# Shaping a nanobody against a Haloplanus protein

How can a binder cover greasy side chains without stranding the charges beside them? That was the problem at this site on the halobacterial output domain-containing protein from Haloplanus, where a helix and a strand presented alanine, leucine and phenylalanine, bordered by acids and arginines.

Target sequence: MSATSDESARMRSDSALHRSEVDWDRREPVSHTVQAALSDVEDCSATELDPLAEYVDPDALEAFFAGTPAERANRSLTFEYDDHTVHVDGTGRVIVD

Starting nanobody: DVQLVESGGGLVQAGGSLGLSCAASGTLVDKNLMGWYRQAPGKQREMVATSLSGGLTAYADSAKGRFTISRDNAKNTVYLQMNSLKPEDTAVYYCNYSVLIGVGSAKDYWGQGTQVTVSS

This is the structural model for those sequences.
């Protein structure tokens, strides 16, 4: 799933879910998109967040989604961050509950 | 370099169970992924299960609830317990060791594969 470059990268408010997308075309790390989503949900700066590394190894997260779009298309990962559930898939979707 | 030795494959009846193991040796790094992939004839190699650092695991939909990946970091060994096996699980199973080398890029090491055959 790929959307228009600027608007697909923006977080959207939702009643129960926060949605954002990894920008593979700009070589953005998966962890950067996840951290940005969490900052928005927590309404705080990145420096105020609990470190992502306490919940998932950012290098492992990046390695898990490495490869071509075909190779990562069927991969997904769900983990807990504080009291949130974070879901990331190989099409680039990041959803925070 | 990294060498991977798989074991545990074989022939089993549908509904049966089989355990695979894979030991890594060589120039290992602390931050790595280990997991299992499989390839049936005429199909692409697909992920079955991956053990990420920190105890986190990921499973393909076809494996959830039936397969369990576990890891012994001291032995650099990953295991796959396969229960409730079905004929469609028949494939060559490959151990994978993956190391991040850049944004969107990982170096993958593969075992030679072990055949799993599930008869009906």
């Amino acid at each position: 799933m790929s959307a228009t470059s600027d608007e697909s990268a923006r977080m959207r408010s939702d009643s129960a879910l926060h949605r954002s997308e990894v920008d593979w075309d700009r070589r953005e790390p998966v962890s950067h998109t996840v951290q940005a989503a969490l900052s928005d949900v927590e309404d705080c700066s990145a420096t105020e967040l609990d470190p992502l590394a306490e919940y998932v190894d950012p290098d492992a997260l990046e390695a898990f989604f490495a490869g071509t779009p075909a190779e990562r298309a069927n991969r997904s990962l769900t983990f807990e961050y504080d009291d949130h559930t974070v879901h990331v898939d190989g099409t680039g979707r990041v959803i925070v509950d | 370099d990294v060498q991977l030795v798989e074991s545990g494959g074989g022939l089993v009846q549908a509904g049966g169970s089989l355990g695979l193991s894979c030991a890594a040796s060589g120039t290992l790094v602390d931050k790595n992924l280990m997991g299992w992939y499989r390839q049936a004839p005429g199909k692409q190699r697909e992920m079955v299960a991956t053990s990420l650092s920190g105890g986190l695991t990921a499973y393909a939909d076809s494996a959830k609830g039936r397969f369990t990946i576990s890891r012994d970091n001291a032995k650099n060994t990953v295991y796959l317990q396969m229960n409730s096996l079905k004929p469609e699980d028949t494939a060559v199973y490959y151990c994978n060791y993956s190391v991040l080398i850049g944004v969107g890029s990982a170096k993958d090491y593969w075992g030679q594969g072990t055949q799993v055959t599930v008869s009906s």

All structures and outcomes here came from computer prediction, and none was measured. Numbering is sequential along each chain rather than by an antibody scheme. Each trial made replacements in the template, the best design up to that point. Residues belong to the nanobody unless marked as the target's.

## Trial 1: T to Y at position 50, S to K at position 53

In CDR2, T50 rested on target F64, and S53 hydrogen-bonded to target D57. Predicted affinity fell, so the template stayed. No reliable binding geometry emerged; tyrosine may have crowded the phenylalanine.

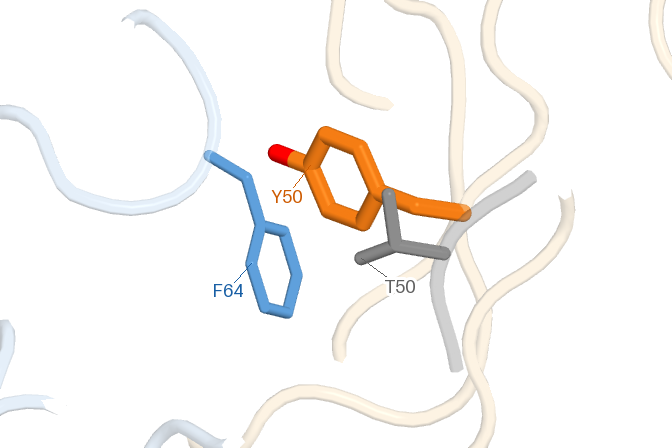
T to Y at position 50 beside target F64, with the old side chain gray, the new one orange and target residues blue. The close-ups each come from a single predicted structure, whose polar contacts are dashed; the description keeps to bonds found in a majority of the models.

## Trial 2: L to W at position 56, S to T at position 105

L56 in CDR2 lay against target L77 and F79, while S105 in CDR3 grazed target A66. The pair was predicted to weaken binding and was dropped. The variant's placement was uncertain, perhaps because tryptophan fitted the strand poorly.

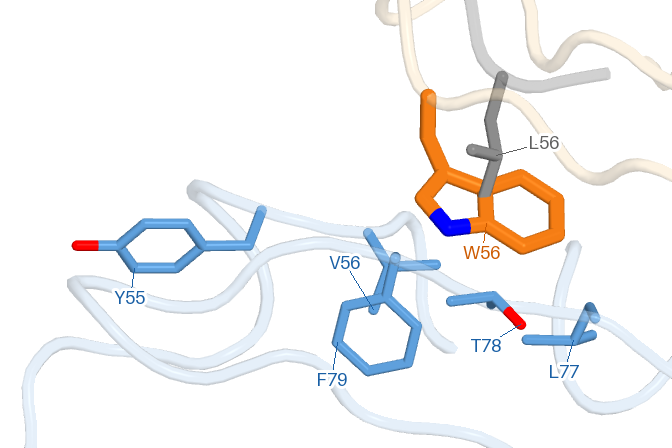
L to W at position 56, with target V56, L77 and F79.

## Trial 3: L to V at position 52, G to K at position 104

L52 in CDR2 bridged target A60 and L77. The backbone of G104 in CDR3 hydrogen-bonded to target E62 and G67. The predicted effect was strongly negative, and neither replacement was kept. New contacts could not be assigned, though valine may have been too short to span helix and strand.

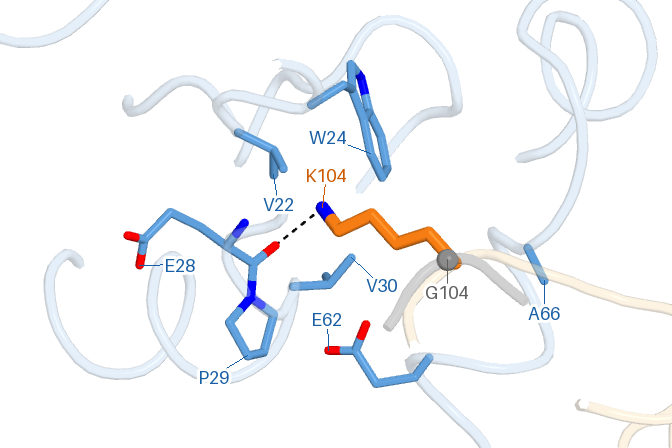
G to K at position 104, with target W24, P29, E62 and A66.

## Trial 4: S to G at position 105, K to L at position 107

Within CDR3, S105 skimmed target A66, and K107 had no stable partner. Predicted affinity fell sharply, leaving the template unchanged. The modelled complex was unreliable, and the sparse original contacts did not explain the loss.

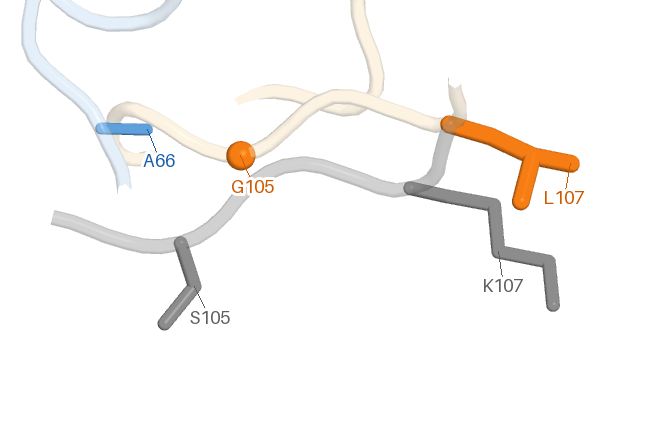
S to G at position 105 and K to L at position 107, with target A66.

## Trial 5: V to L at position 103, G to T at position 104

V103 in CDR3 leaned on target R27, beside the backbone bonds from G104 to target E62 and G67. Predicted affinity held about level, and the template was retained. L103 met target P29, T104 made only glancing contacts, and A106 settled on target A63. New packing may have offset the lost hydrogen bonds.

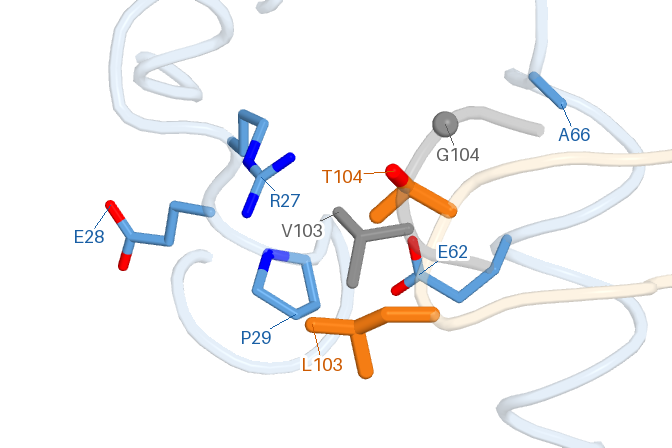
V to L at position 103 and G to T at position 104, with target R27, P29 and E62.

## Trial 6: L to G at position 56, L to D at position 100

L56 covered target L77 and F79; L100 in CDR3 lay along target D59, E62 and A63. These replacements were predicted to weaken binding greatly and were discarded. No dependable arrangement was found. Glycine probably removed packing, while aspartate may have repelled the target's acids.

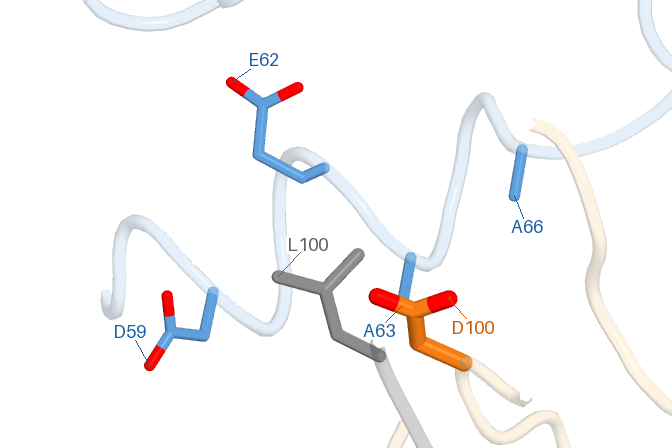
L to D at position 100, with target D59, E62 and A63.

## Trial 7: T to E at position 50, L to I at position 52

T50 touched target F64, and L52 touched target A60 and L77. A large fall in predicted affinity ruled the pair out. The geometry was unresolved, but burying a carboxylate against phenylalanine was a plausible cost.

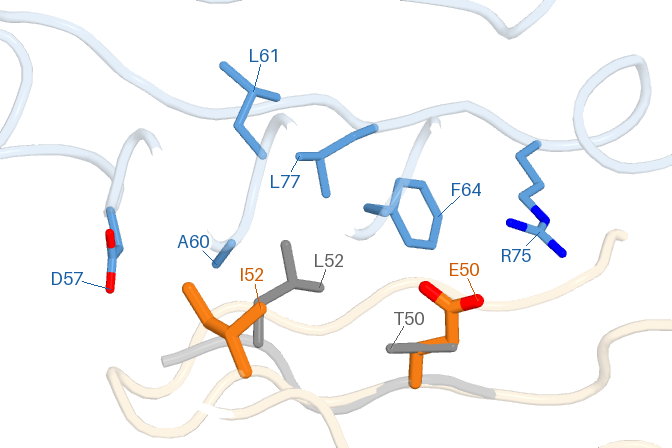
T to E at position 50 and L to I at position 52, overlaid on the template's pose near target A60, F64 and L77.

## Trial 8: K to G at position 31, G to A at position 54

K31 in CDR1 lay against target D57 and D59, forming a salt bridge with the latter. G54 in CDR2 had no lasting contact. Predicted affinity rose, and this variant became the template. G31 made a backbone-to-backbone hydrogen bond with target A60, and A106 gained packing on target A63. Removing lysine may have let the helix approach more closely, although neither replacement was tested alone.

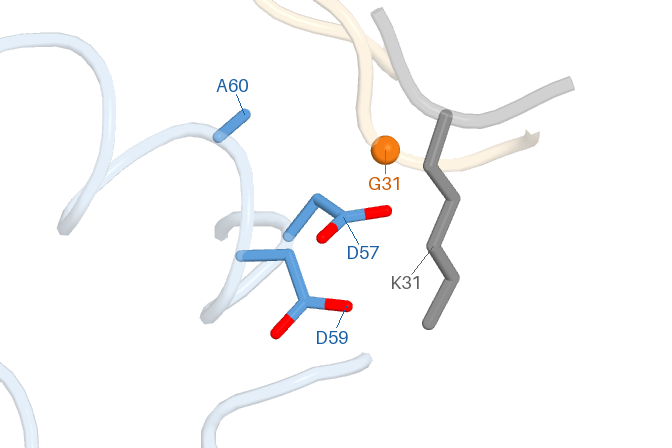
K to G at position 31, with target D57, D59 and A60.

## Trial 9: L to W at position 33, A to G at position 58

L33 in CDR1 nestled among target A60, A63 and F64, and A58 in CDR2 shared that phenylalanine. The predicted effect was severely negative, so both were rejected. The nanobody could not be placed with confidence; tryptophan possibly overfilled the space against the helix.

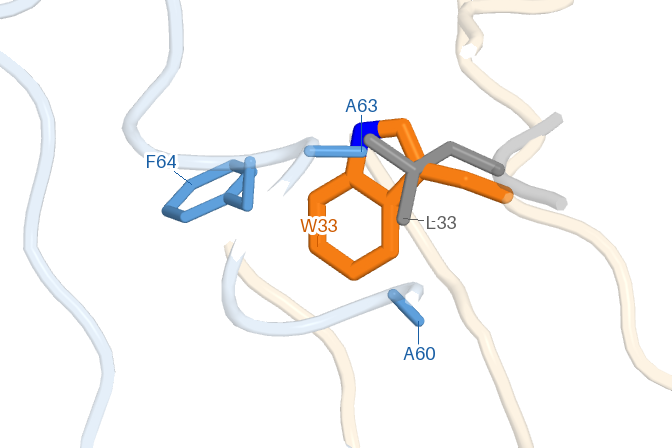
L to W at position 33, overlaid on the template's pose near target A60, A63 and F64.

## Trial 10: L to K at position 33, S to M at position 53

L33 contacted target A60, A63 and F64, while S53 now only brushed target D57 and A60. Predicted affinity fell steeply, and the template stood. No trustworthy interface appeared. Lysine's charge probably suited this nonpolar patch poorly.

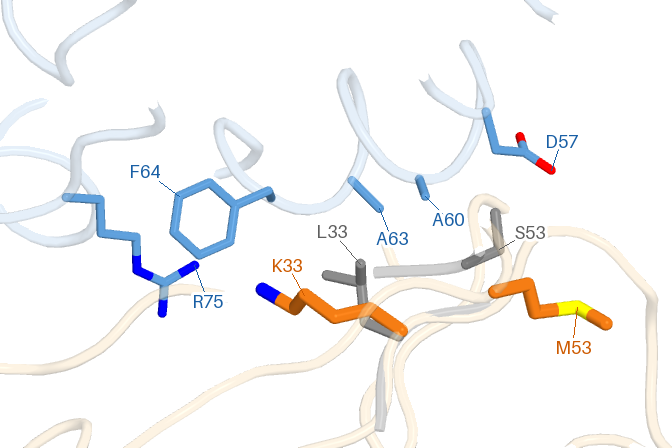
L to K at position 33 and S to M at position 53, overlaid on the template's pose near target D57, A60 and F64.

## Trial 11: S to L at position 53, G to L at position 104

S53 grazed target D57 and A60, and G104 shared a backbone hydrogen bond with target G67. The leucines were predicted to weaken binding substantially and were not kept. L53 still brushed target D57, while L104 preserved the bond and reached target W24 and R27. These contacts did not account for the decline.

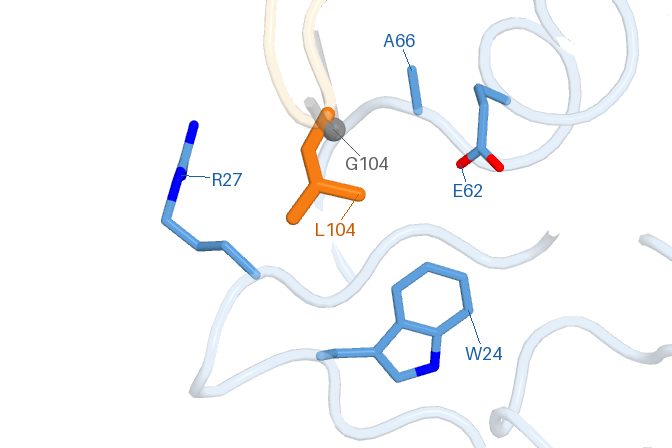
G to L at position 104, with target W24, R27, E62 and A66.

## Trial 12: S to E at position 53, L to Y at position 100

S53 lightly touched target D57 and A60; L100 rested on target D59, E62 and A63. With a strongly negative predicted effect, the pair was set aside. Its contacts remained uncertain. Glutamate may have repelled target D57, or tyrosine may have been too large.

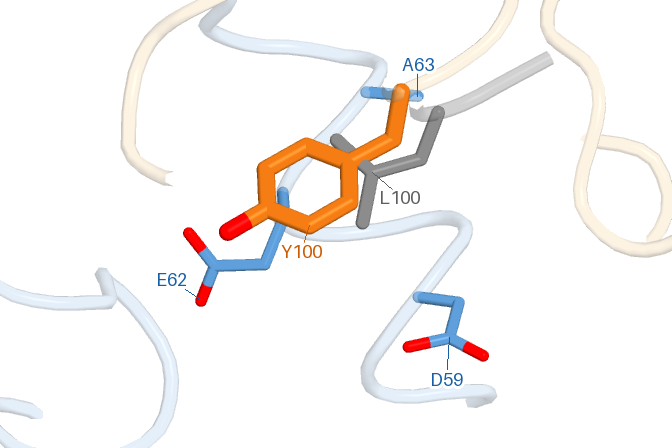
L to Y at position 100, with target D59, E62 and A63.

## Trial 13: T to A at position 57, S to E at position 105

T57 in CDR2 skimmed target L77, as S105 did target A66. Together the replacements were predicted to strengthen binding, and both entered the template. A57 and E105 made the same faint contacts, leaving the gain unexplained.

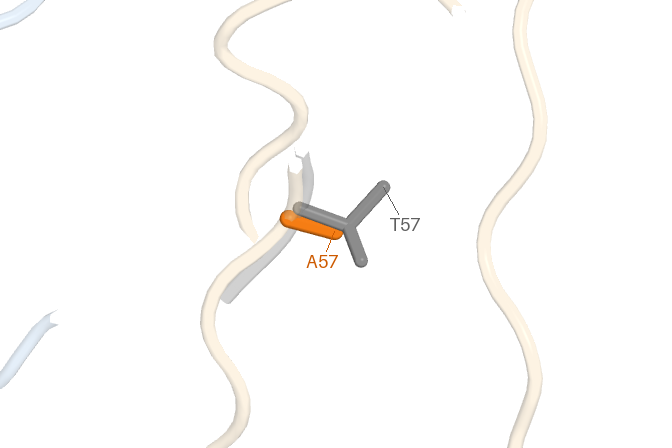
T to A at position 57, with no target residue near enough to draw.

## Trial 14: L to F at position 33, A to L at position 106

L33 sat on target A60, A63 and F64, and A106 in CDR3 also met target A63. Predicted affinity fell far below that of the template, which remained. No convincing geometry resulted; two bulkier side chains may have crowded the helix.

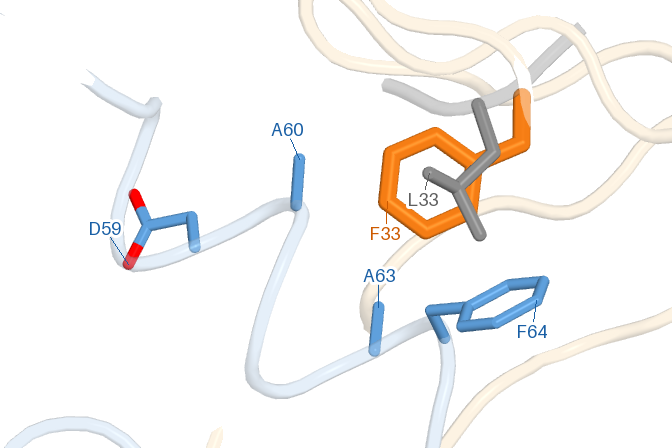
L to F at position 33, with target A60, A63 and F64.

## Trial 15: G to V at position 31, L to H at position 100

G31 bonded to the backbone of target A60, and L100 covered target D59, E62 and A63. The predicted effect was roughly neutral, so neither was adopted. V31 had no steady contact, but N32 gained packing on target D59 and A60. H100 lay against target D59 and E62, hydrogen-bonding to the former. Gains and losses plausibly cancelled.

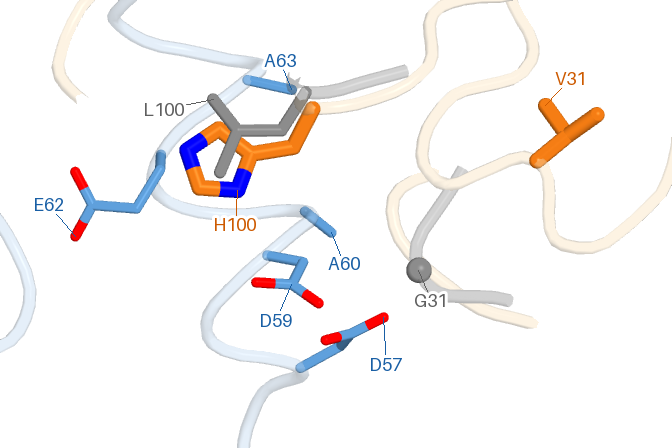
G to V at position 31 and L to H at position 100, with target D59, A60 and E62.

## Trial 16: L to Y at position 33, G to N at position 104

L33 touched target A60, A63 and F64, while G104 bonded to target G67. Binding was predicted to weaken greatly, and the variant was dropped. N104 added hydrogen bonding to target G67, but Y33 held only target A63 and F64. G31 lost its bond to target A60, and framework M47 left target F64, suggesting that the helix had been nudged from its seat.

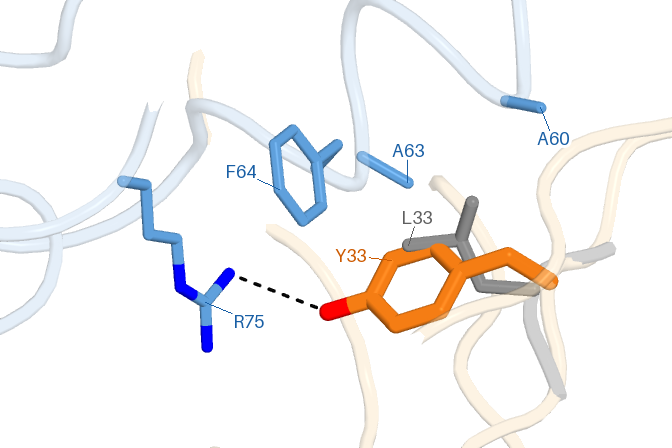
L to Y at position 33, with target A60, A63, F64 and R75.

## Trial 17: L to Q at position 56, V to S at position 103

L56 now covered target V56, L77 and F79, and V103 leaned on target R27. The predicted effect was negative, so the template stayed. Q56 hydrogen-bonded to the backbone of target Y55 but lost target L77, and S103 scarcely reached target R27. The new bond apparently did not repay the lost packing.

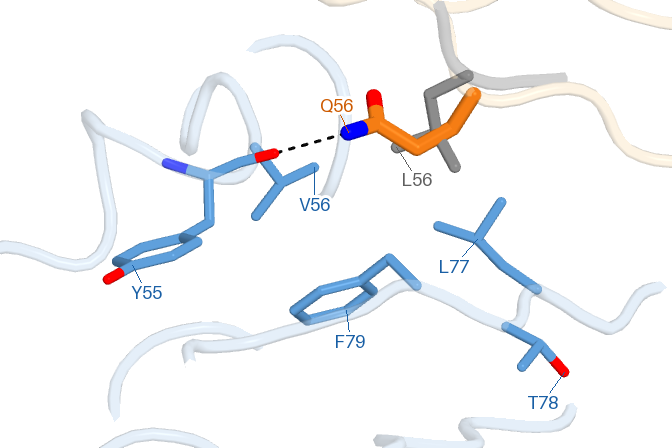
L to Q at position 56, with target Y55, V56, L77 and F79.

## The resulting design

The best design came from trial 13, with predicted affinity far above the start. It carried K to G at position 31, G to A at position 54, T to A at position 57 and S to E at position 105.

Final sequence: DVQLVESGGGLVQAGGSLGLSCAASGTLVDGNLMGWYRQAPGKQREMVATSLSAGLAAYADSAKGRFTISRDNAKNTVYLQMNSLKPEDTAVYYCNYSVLIGVGEAKDYWGQGTQVTVSS

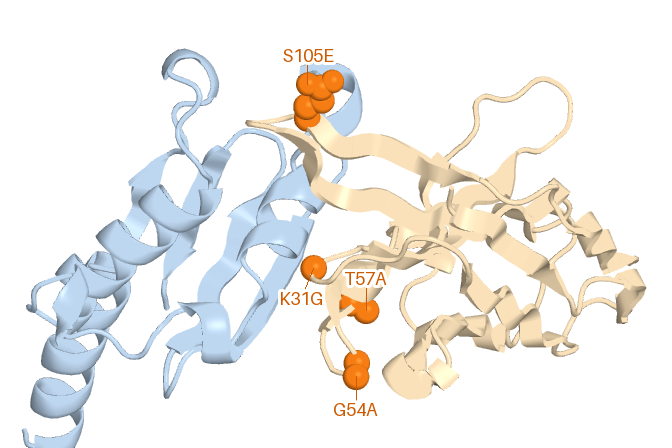
The final complex, with the target pale blue, the nanobody pale orange and side chains differing from the start as orange spheres.

## What this target wants

The predictions favored a compact, largely nonpolar surface. L33, M47, T50 and A58 surrounded target F64, L52 and L56 covered the target's strand, and L100 and A106 lay along its helix. At the edges, V103 met target R27, framework Y37 hydrogen-bonded to target R75, and glycines 31 and 104 supplied backbone bonds.

Because replacements came in pairs, single-position lessons remained inferences. The predictions favored keeping leucine at 33, 52 and 56, and small side chains at 50 and 53. Histidine at 100 and threonine at 104 were tolerated in their pairings, unlike the other replacements there. Above all, the predictions favored avoiding aromatic bulk or charge at 33 and 50, and added acids beside the target's acidic helix.